The target was a bacterial ferrous iron transporter FeoA-like domain-containing protein, with the sequence: MASLSQLQVGQSARVDAIAGDTTLGQRLMALGLLPGTQLSVIRVAPLGDPITIETHGGQLSLRRADAQHVTVTVDPAQ

The starting antibody Fv, numbered sequentially along each chain (HC or LC marks its residues; unmarked residues are the target's), was: VH: EVQLVQSGPELKKPGASVKVSCKASGYTFTSHTINWVRQAPGQGLEWMGWINAYKGKTTYADDFKGRFVFSLDTSVSTAYLQISSLKAEDTAVYYCEREGEEPNWGQGTLVTVSS VL: DIQVTQSPSSLSASVGDRVTITCITSTDVFSYLNWYQQKPGKVPKLLISGASKLVPGVPSRFSGSGSGTDFTLTISSLQPEDVATYYCLQLDRSFDTFGQGTKVEIK

Backbone model:
């Protein structure tokens, strides 16, 4: 198990859970980060923020501070 | 130490093609995104787009869709910008920039297009 | 693409003056905006990331503020070595946009 904030460009993963306070968790889930969602990291900006992920629903940029609340299972290396 | 070393200046005629290289060292080339940025003489910076090794991902800004092609050769840790059907307004310095927590810029490549 | 309007296009100020440069984006980019400094003949240098995070080694007279659509770079006390052109860059998702740049000179 890993945090979404730890992923590098080219890694993909499946969302396991969203921790942290309920307000942040509800916002991340409303943006499409639900348990079971498949995602990949396609871009990391200077100083590590934001990271941009791609899902079937599109792209999302988020801070690593927010991403650290998303627990994922990292896919095997491609 | 991270370095991006770009190919030397080019003088071209309208209608020709040019391929600018950006050789990277000091990091795992395939784990980072390369941006391309244009700066025409006396003008501001223009973001052209980016490329990385993940599934051949590329993104081009609208003004750079068509004649501008990004590519990678991971065996030599080198990114390329190819510009076809060169026009006088393509005269500019072209920068590559490694994206990530410790960004670095190449030194720039001047491409001059004149008759 | 997200449009970015940077102002002023140029300014001239005295050493010690407070300098303010603004960028306005056409859509909400949250805090996903960087500031760069480019001295004549040099490659750009990142000053501020995430609207307000100062890059290590950048003098503390530089600061950034704002979120959403309105962003400001401030130089609290202009120094001779700050003569440069400054750019903002929005970087929400996959498409980036530079502001037009602000040329800063000393009177």
């Amino acid at each position: 198990m890993a945090s979404l904030s730890q992923l590098q460009v080219g890694q993909s993963a499946r969302v396991d859970a969203i921790a942290g306070d309920t307000t942040l968790g509800q916002r991340l889930m409303a943006l499409g980060l639900l348990p079971g969602t498949q995602l990949s990291v396609i871009r990391v900006a200077p100083l590590g923020d934001p990271i941009t992920i791609e899902t079937h629903g599109g792209q999302l940029s988020l801070r690593r501070a927010d991403a650290q609340h998303v627990t994922v299972t990292v896919d095997p290396a491609q | 130490e991270v370095q991006l070393v770009q190919s030397g200046p080019e003088l071209k005629k309208p209608g020709a093609s040019v391929k600018v290289s950006c050789k990277a060292s000091g990091y795992t080339f395939t784990s980072h995104t390369i941006n391309w940025v244009r700066q025409a003489p006396g003008q501001g910076l223009e973001w052209m787009g980016w490329i990385n090794a993940y599934k051949g991902k590329t993104t081009y800004a609208d003004d750079f869709k068509g004649r501008f092609v990004f590519s990678l050769d991971t065996s030599v840790s080198t990114a390329y910008l190819q510009i076809s059907s060169l026009k006088a307004e393509d005269t500019a310095v072209y920068y590559c920039e490694r994206e990530g927590e410790e960004p670095n810029w190449g030194q720039g490549t001047l491409v001059t297009v004149s008759s | 693409d997200i449009q970015v309007t940077q102002s002023p296009s140029s300014l001239s100020a005295s050493v010690g003056d407070r300098v303010t440069i603004t960028c306005i984006t056409s859509t909400d980019v949250f805090s996903y905006l960087n500031w760069y400094q480019q001295k004549p003949g040099k490659v750009p240098k990142l000053l501020i990331s995430g609207a307000s995070k100062l890059v290590p080694g950048v003098p503390s007279r530089f600061s950034g503020s704002g979120s959403g659509t309105d962003f400001t770079l401030t130089i609290s006390s202009l120094q001779p070595e700050d003569v440069a052109t400054y750019y903002c860059l929005q970087l929400d998702r996959s498409f980036d946009t530079f502001g037009q740049g602000t040329k800063v000179e000393i009177k």

All structures and binding effects described here were computed, and only experiment could confirm them.

The first design introduced HC P103I in CDR-H3, where the proline had packed against target Pro46. It ranked far lower than the starting antibody. No reliable binding mode emerged, suggesting that isoleucine poorly replaced the compact ring.

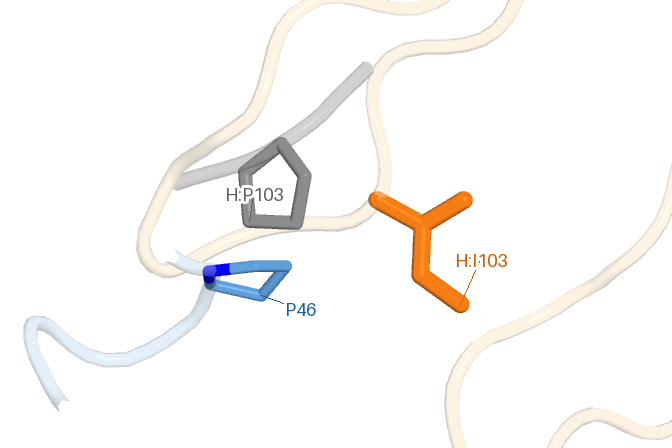
HC P103I overlaid on the earlier pose near target Pro46, with old side chains gray, new ones orange and target residues blue. Each close-up shows one of several predicted models, with close polar atoms joined by dashes; the text counts only contacts that most of the models share.

LC Y32F, in CDR-L1, removed the hydroxyl from a tyrosine that had contacted Pro50 and Ser61 and hydrogen-bonded to the Ser61 backbone. The design ranked higher and became the incumbent. Phenylalanine gave up the bond, and LC Leu91 left Ala45, but the ring now reached Leu62 and Arg63 as well. Broader packing apparently outweighed the polar interaction.

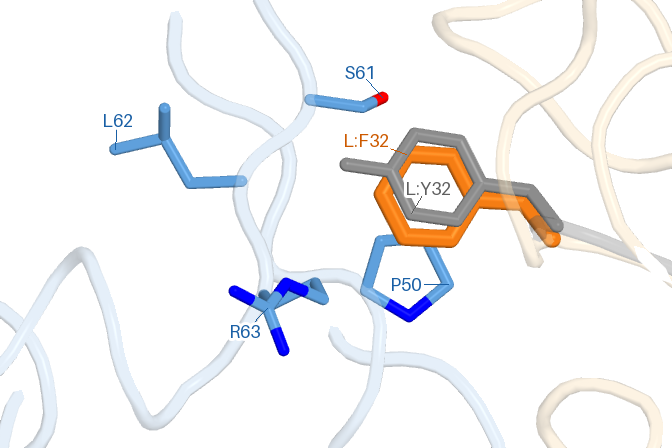
LC Y32F with target Pro50, Ser61, Leu62 and Arg63.

LC F32L then exchanged that ring, seated against Pro50 and Ser61 through Arg63, for an aliphatic side chain. Predicted affinity decreased sharply, and the complex could not be modelled with confidence. Hydrophobicity alone seemed insufficient without a broad aromatic face.

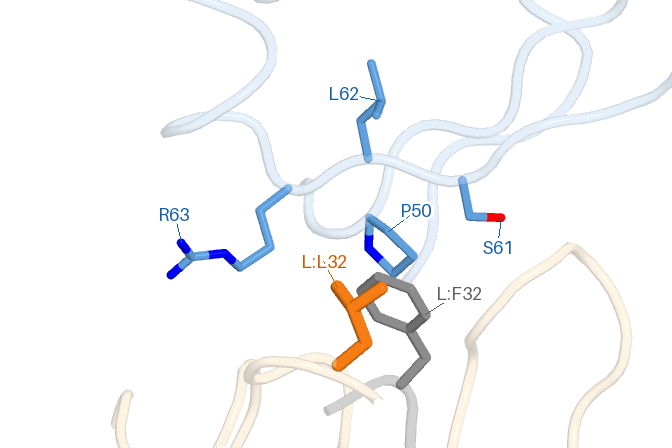
LC F32L beside target Pro50, Ser61, Leu62 and Arg63.

HC E99I was paired with LC P56H. The CDR-H3 glutamate had formed a salt bridge with Arg43, whereas the CDR-L2 proline had only grazed Leu47. The pair was predicted to be strongly deleterious. The antibody shifted, losing contacts with Val9, Ile42 and Arg43; the isoleucine brushed Gln26 and Ala30, and the histidine found no stable partner. Loss of the salt bridge was the likelier cause.

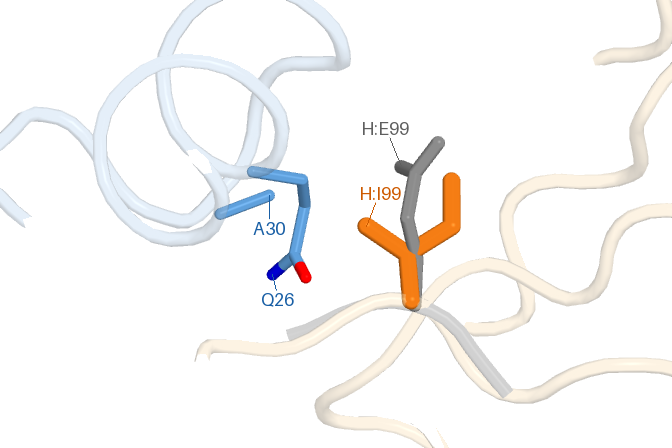
HC E99I near target Gln26 and Ala30, with the earlier binder overlaid on the new pose.

In HC S31Y/G100L/P103V, the CDR-H1 serine had lain loosely against Gln8 and Val9, the CDR-H3 glycine had skirted Val44 through Leu47, and the proline had met Pro46. This combination ranked lower. Tyrosine packed on Gln8, leucine made a backbone hydrogen bond with Leu47, and valine retained Pro46, so the contacts left the decline unexplained.

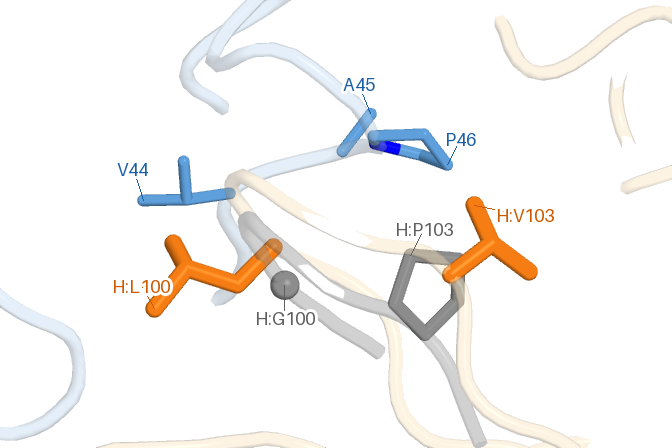
HC G100L/P103V with target Val44, Ala45 and Pro46.

LC K53E reversed the charge of a CDR-L2 lysine that had paired with Asp49. The substitution was predicted to be neutral. Although the glutamate lay close to the like-charged Asp49, it packed against Leu47. Either that packing compensated or the salt bridge had contributed little.

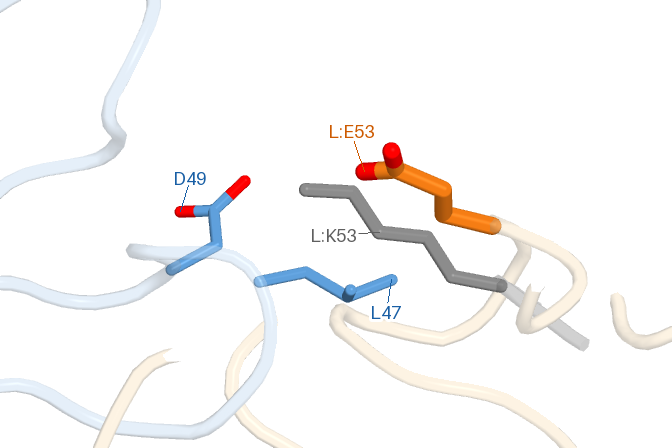
LC K53E beside target Leu47 and Asp49.

The next design combined HC T30G/Y54N with LC S94I. The threonine had grazed Val9, the CDR-H2 tyrosine had covered Gly10 and Ser40, and the CDR-L3 serine had hydrogen-bonded to Gln59. Its rank was essentially unchanged. Glycine stayed near Val9, asparagine kept only Gly10, and isoleucine packed on Gln59, while HC Glu101 gained Leu47 and HC Asn52 left Val9. Small gains and losses may have cancelled.

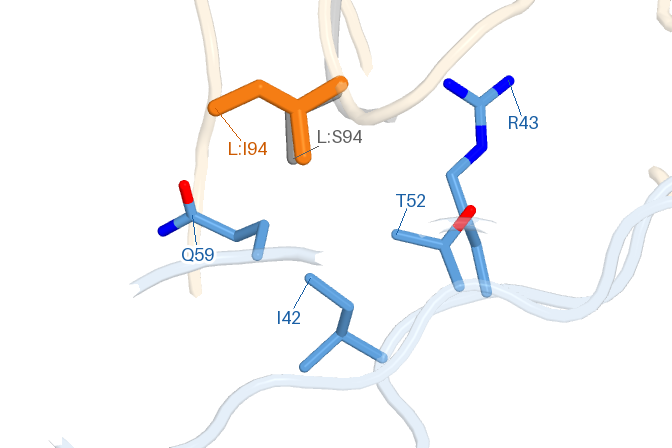
LC S94I among target Ile42, Arg43, Thr52 and Gln59.

HC T33N with LC L54W/S94R replaced a CDR-H1 threonine bonded to the Ile42 backbone, a CDR-L2 leucine at the fringe of Leu47, and the serine bonded to Gln59. Predicted affinity decreased. Asparagine and tryptophan kept their predecessors' contacts, and arginine bridged to Glu54, packed on Gln59 and bonded through its backbone to Arg43. However, HC Asn52 lost Val9 and its hydrogen bond to Ile42, and HC Tyr54 lost Ser40, perhaps outweighing those gains.

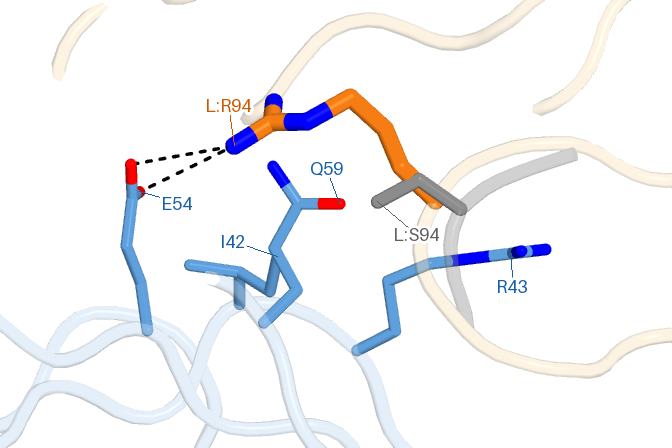
LC S94R among target Ile42, Arg43, Glu54 and Gln59.

LC L91F enlarged the CDR-L3 leucine that had rested on Pro50. The design ranked far below the incumbent and yielded no dependable pose. There was probably too little room for a rigid ring.

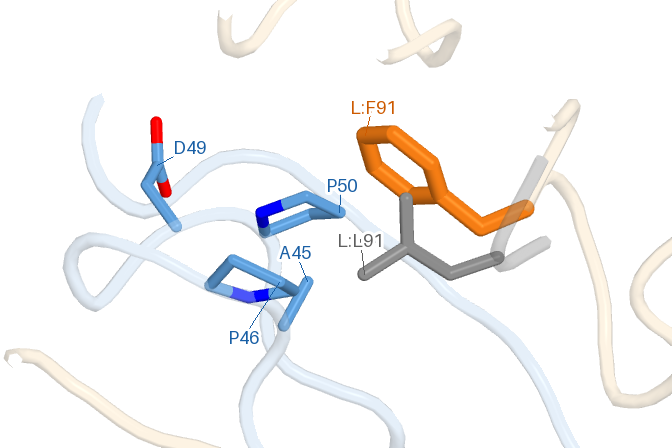
LC L91F near target Ala45, Pro46, Asp49 and Pro50.

LC S49R/L91E placed charges at the same leucine and at a framework serine that had contacted Pro46 and Leu47 and bonded to the Pro46 backbone. A large decrease in predicted affinity followed, with no credible complex. Burying charge against this largely nonpolar loop was plausibly costly, though neither substitution was tested alone.

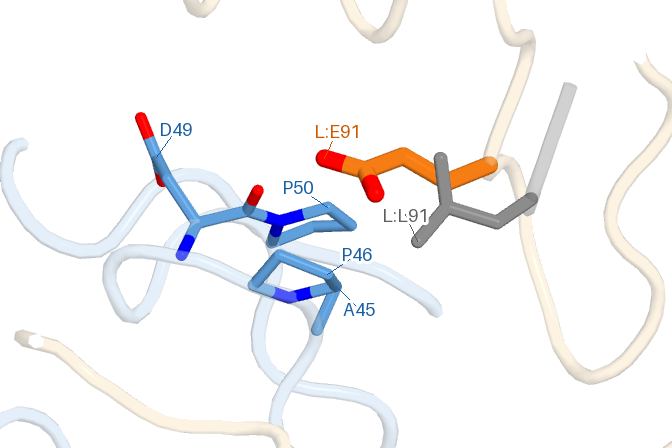
LC L91E near target Ala45, Pro46, Asp49 and Pro50.

LC N34H altered a CDR-L1 asparagine that had scarcely reached Pro46. Predicted affinity held roughly steady. Histidine packed on Pro46, HC Glu99 gained Val44 and Ala45, and HC Glu101 gained Leu47, showing that added contacts need not raise a design's rank.

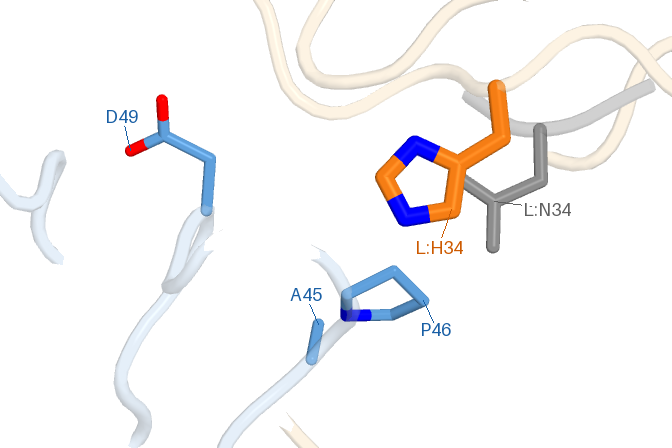
LC N34H with target Ala45, Pro46 and Asp49.

HC S31K/W50R/G100L changed the CDR-H2 tryptophan lying across Ile42 and Arg43, along with the serine near Gln8 and Val9 and the glycine alongside Val44 through Leu47. Together they were predicted to be deleterious. Lysine packed on Gln8 and leucine made only glancing contact, while the new arginine pressed against Arg43. Repulsion there may explain why HC Thr33 and HC Asn52 both lost their bonds to Ile42.

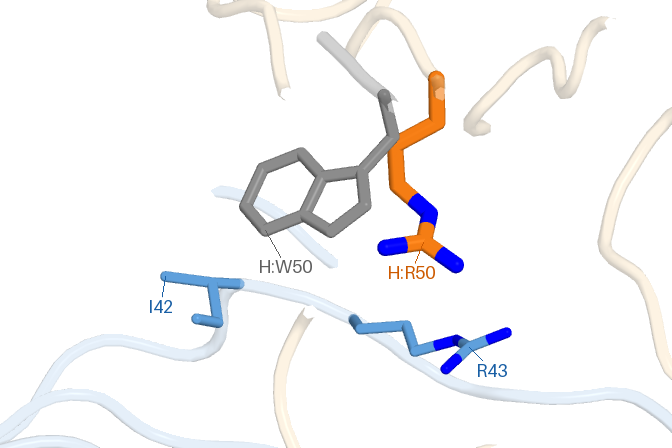
HC W50R beside target Ile42 and Arg43.

In LC L54V/V55M/D96E, the two CDR-L2 residues had lightly touched Leu47, and the CDR-L3 aspartate had formed a salt bridge with Arg43. The design ranked lower. Valine lost contact, methionine packed on Leu47, and glutamate preserved the bridge. No clear cause emerged, although the longer acid may have fitted less well.

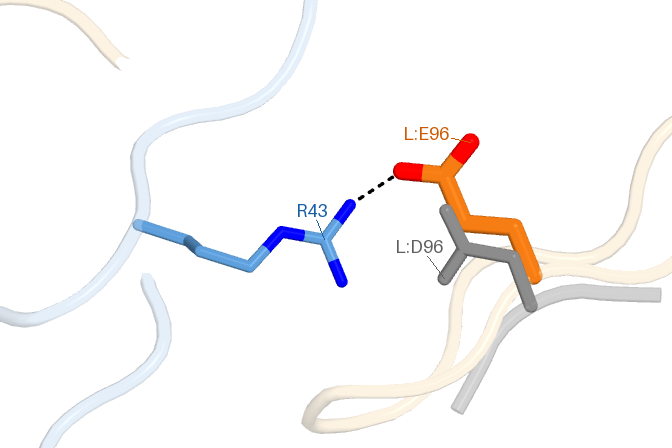
LC D96E with target Arg43.

HC Y54E and LC D92Y replaced the tyrosine over Gly10 and Ser40 and a CDR-L3 aspartate at the edge of Ser61. Predicted affinity fell. Glutamate kept only Gly10, the new tyrosine packed on Ser61, and CDR-L3 gained hydrogen bonds to Gln59. HC Asn52 again lost Val9 and its Ile42 bond, which may have mattered more.

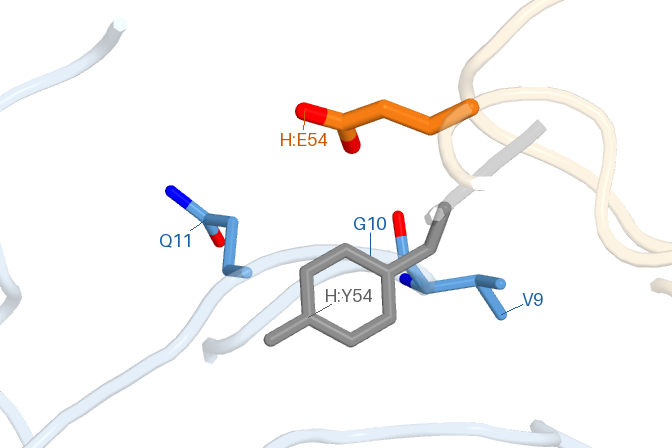
HC Y54E near target Val9, Gly10 and Gln11, with the earlier binder overlaid on the new pose.

LC F32M/D96N removed both the ring against Pro50 and Ser61 through Arg63 and a charge paired with Arg43. The design ranked much lower, and its placement was uncertain. Either loss could have been responsible, although the result agreed with the aromatic preference inferred from LC F32L.

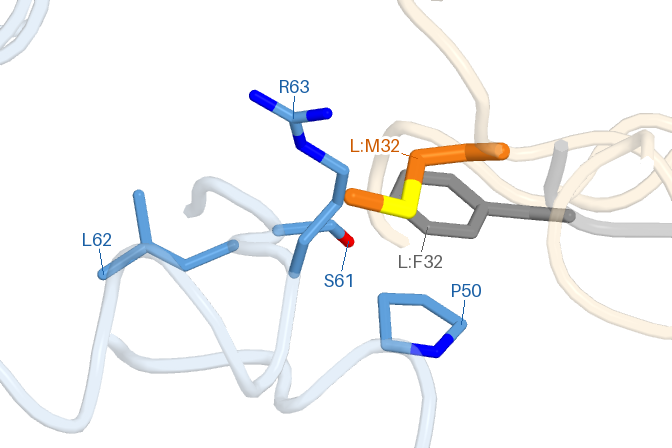
LC F32M beside target Pro50, Ser61, Leu62 and Arg63.

HC E101W was combined with LC S49G. The CDR-H3 glutamate had formed a salt bridge with Arg64, and the serine had packed on Pro46 and Leu47 while bonding to the Pro46 backbone. The pair was predicted to be beneficial and was carried forward as the incumbent. Tryptophan spread over Leu47, Gly48 and Arg64 and made a backbone hydrogen bond with Leu47, whereas glycine only skimmed Leu47. The indole's broad surface probably helped, but its effect was not isolated.

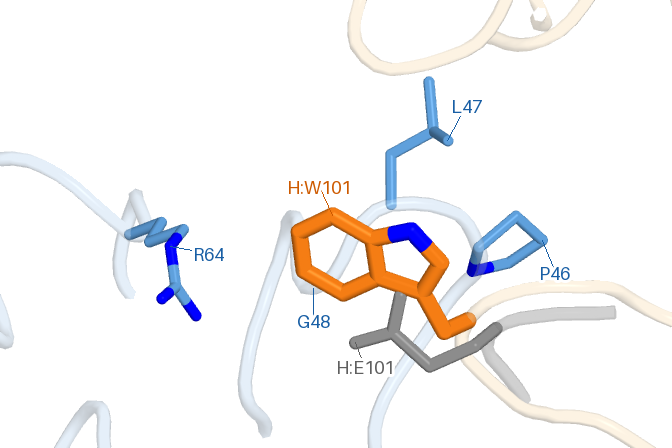
HC E101W with target Pro46, Leu47, Gly48 and Arg64.

HC T33V/Y54H/G100A altered the threonine bonded to Ile42, the tyrosine on Gly10 and Ser40, and the glycine beside Val44 through Leu47. Predicted affinity increased, and all three were retained. Valine packed on Arg43, histidine kept Gly10, and alanine remained in light contact. HC Glu99 gained Val44 and Ala45, and LC Arg93 gained a backbone bond to Thr52, though HC Asn52 left Val9. Closer packing around Arg43 offered a plausible explanation, without singling out any substitution.

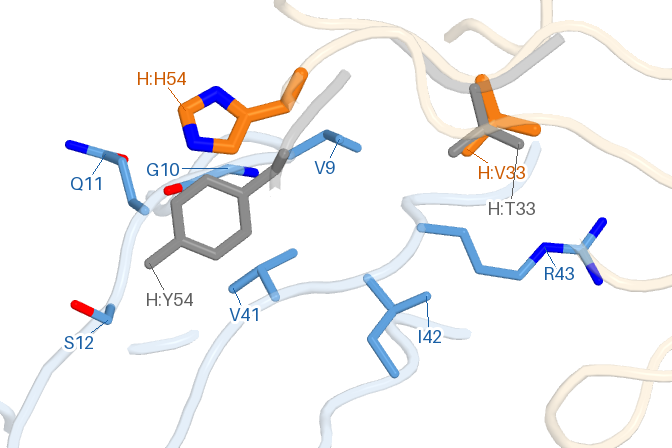
HC T33V/Y54H with target Val9 through Ser12 and Val41 through Arg43.

The best design overall thus carried HC T33V/Y54H/G100A/E101W and LC Y32F/S49G. It ranked far higher than the starting antibody, with a confidently modelled interface and the sequence: VH: EVQLVQSGPELKKPGASVKVSCKASGYTFTSHVINWVRQAPGQGLEWMGWINAHKGKTTYADDFKGRFVFSLDTSVSTAYLQISSLKAEDTAVYYCEREAWEPNWGQGTLVTVSS VL: DIQVTQSPSSLSASVGDRVTITCITSTDVFSFLNWYQQKPGKVPKLLIGGASKLVPGVPSRFSGSGSGTDFTLTISSLQPEDVATYYCLQLDRSFDTFGQGTKVEIK

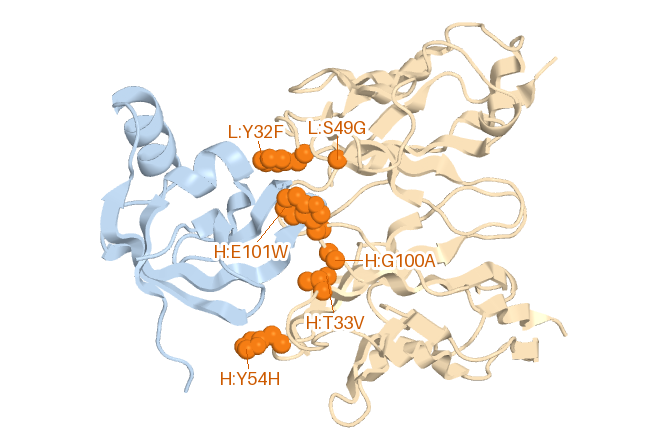
The final complex, with the target pale blue, the binder pale orange and side chains differing from the start as orange spheres.

Taken together, the predictions favored enclosing target Arg43 with the acids HC Glu99 and LC Asp96 and the nonpolar HC Trp50 and HC Val33. They also favored keeping the hydrogen bond from HC Asn52 to the Ile42 backbone. The surface formed by Pro50 and Ser61 through Arg63 preferred an aromatic ring at LC 32, phenylalanine above tyrosine. The loop around Pro46 and Leu47 suited compact neighbors, namely HC Pro103, LC Leu91 and small residues at HC 100 and LC 49, with HC Trp101 extending toward Arg64. LC 34 and LC 53 were more permissive. The changes to avoid, several seen only in combination, were removing an acid or placing arginine at HC 50 beside Arg43, replacing the LC 32 ring or the HC 103 proline, and crowding bulk or charge into LC 49 and LC 91.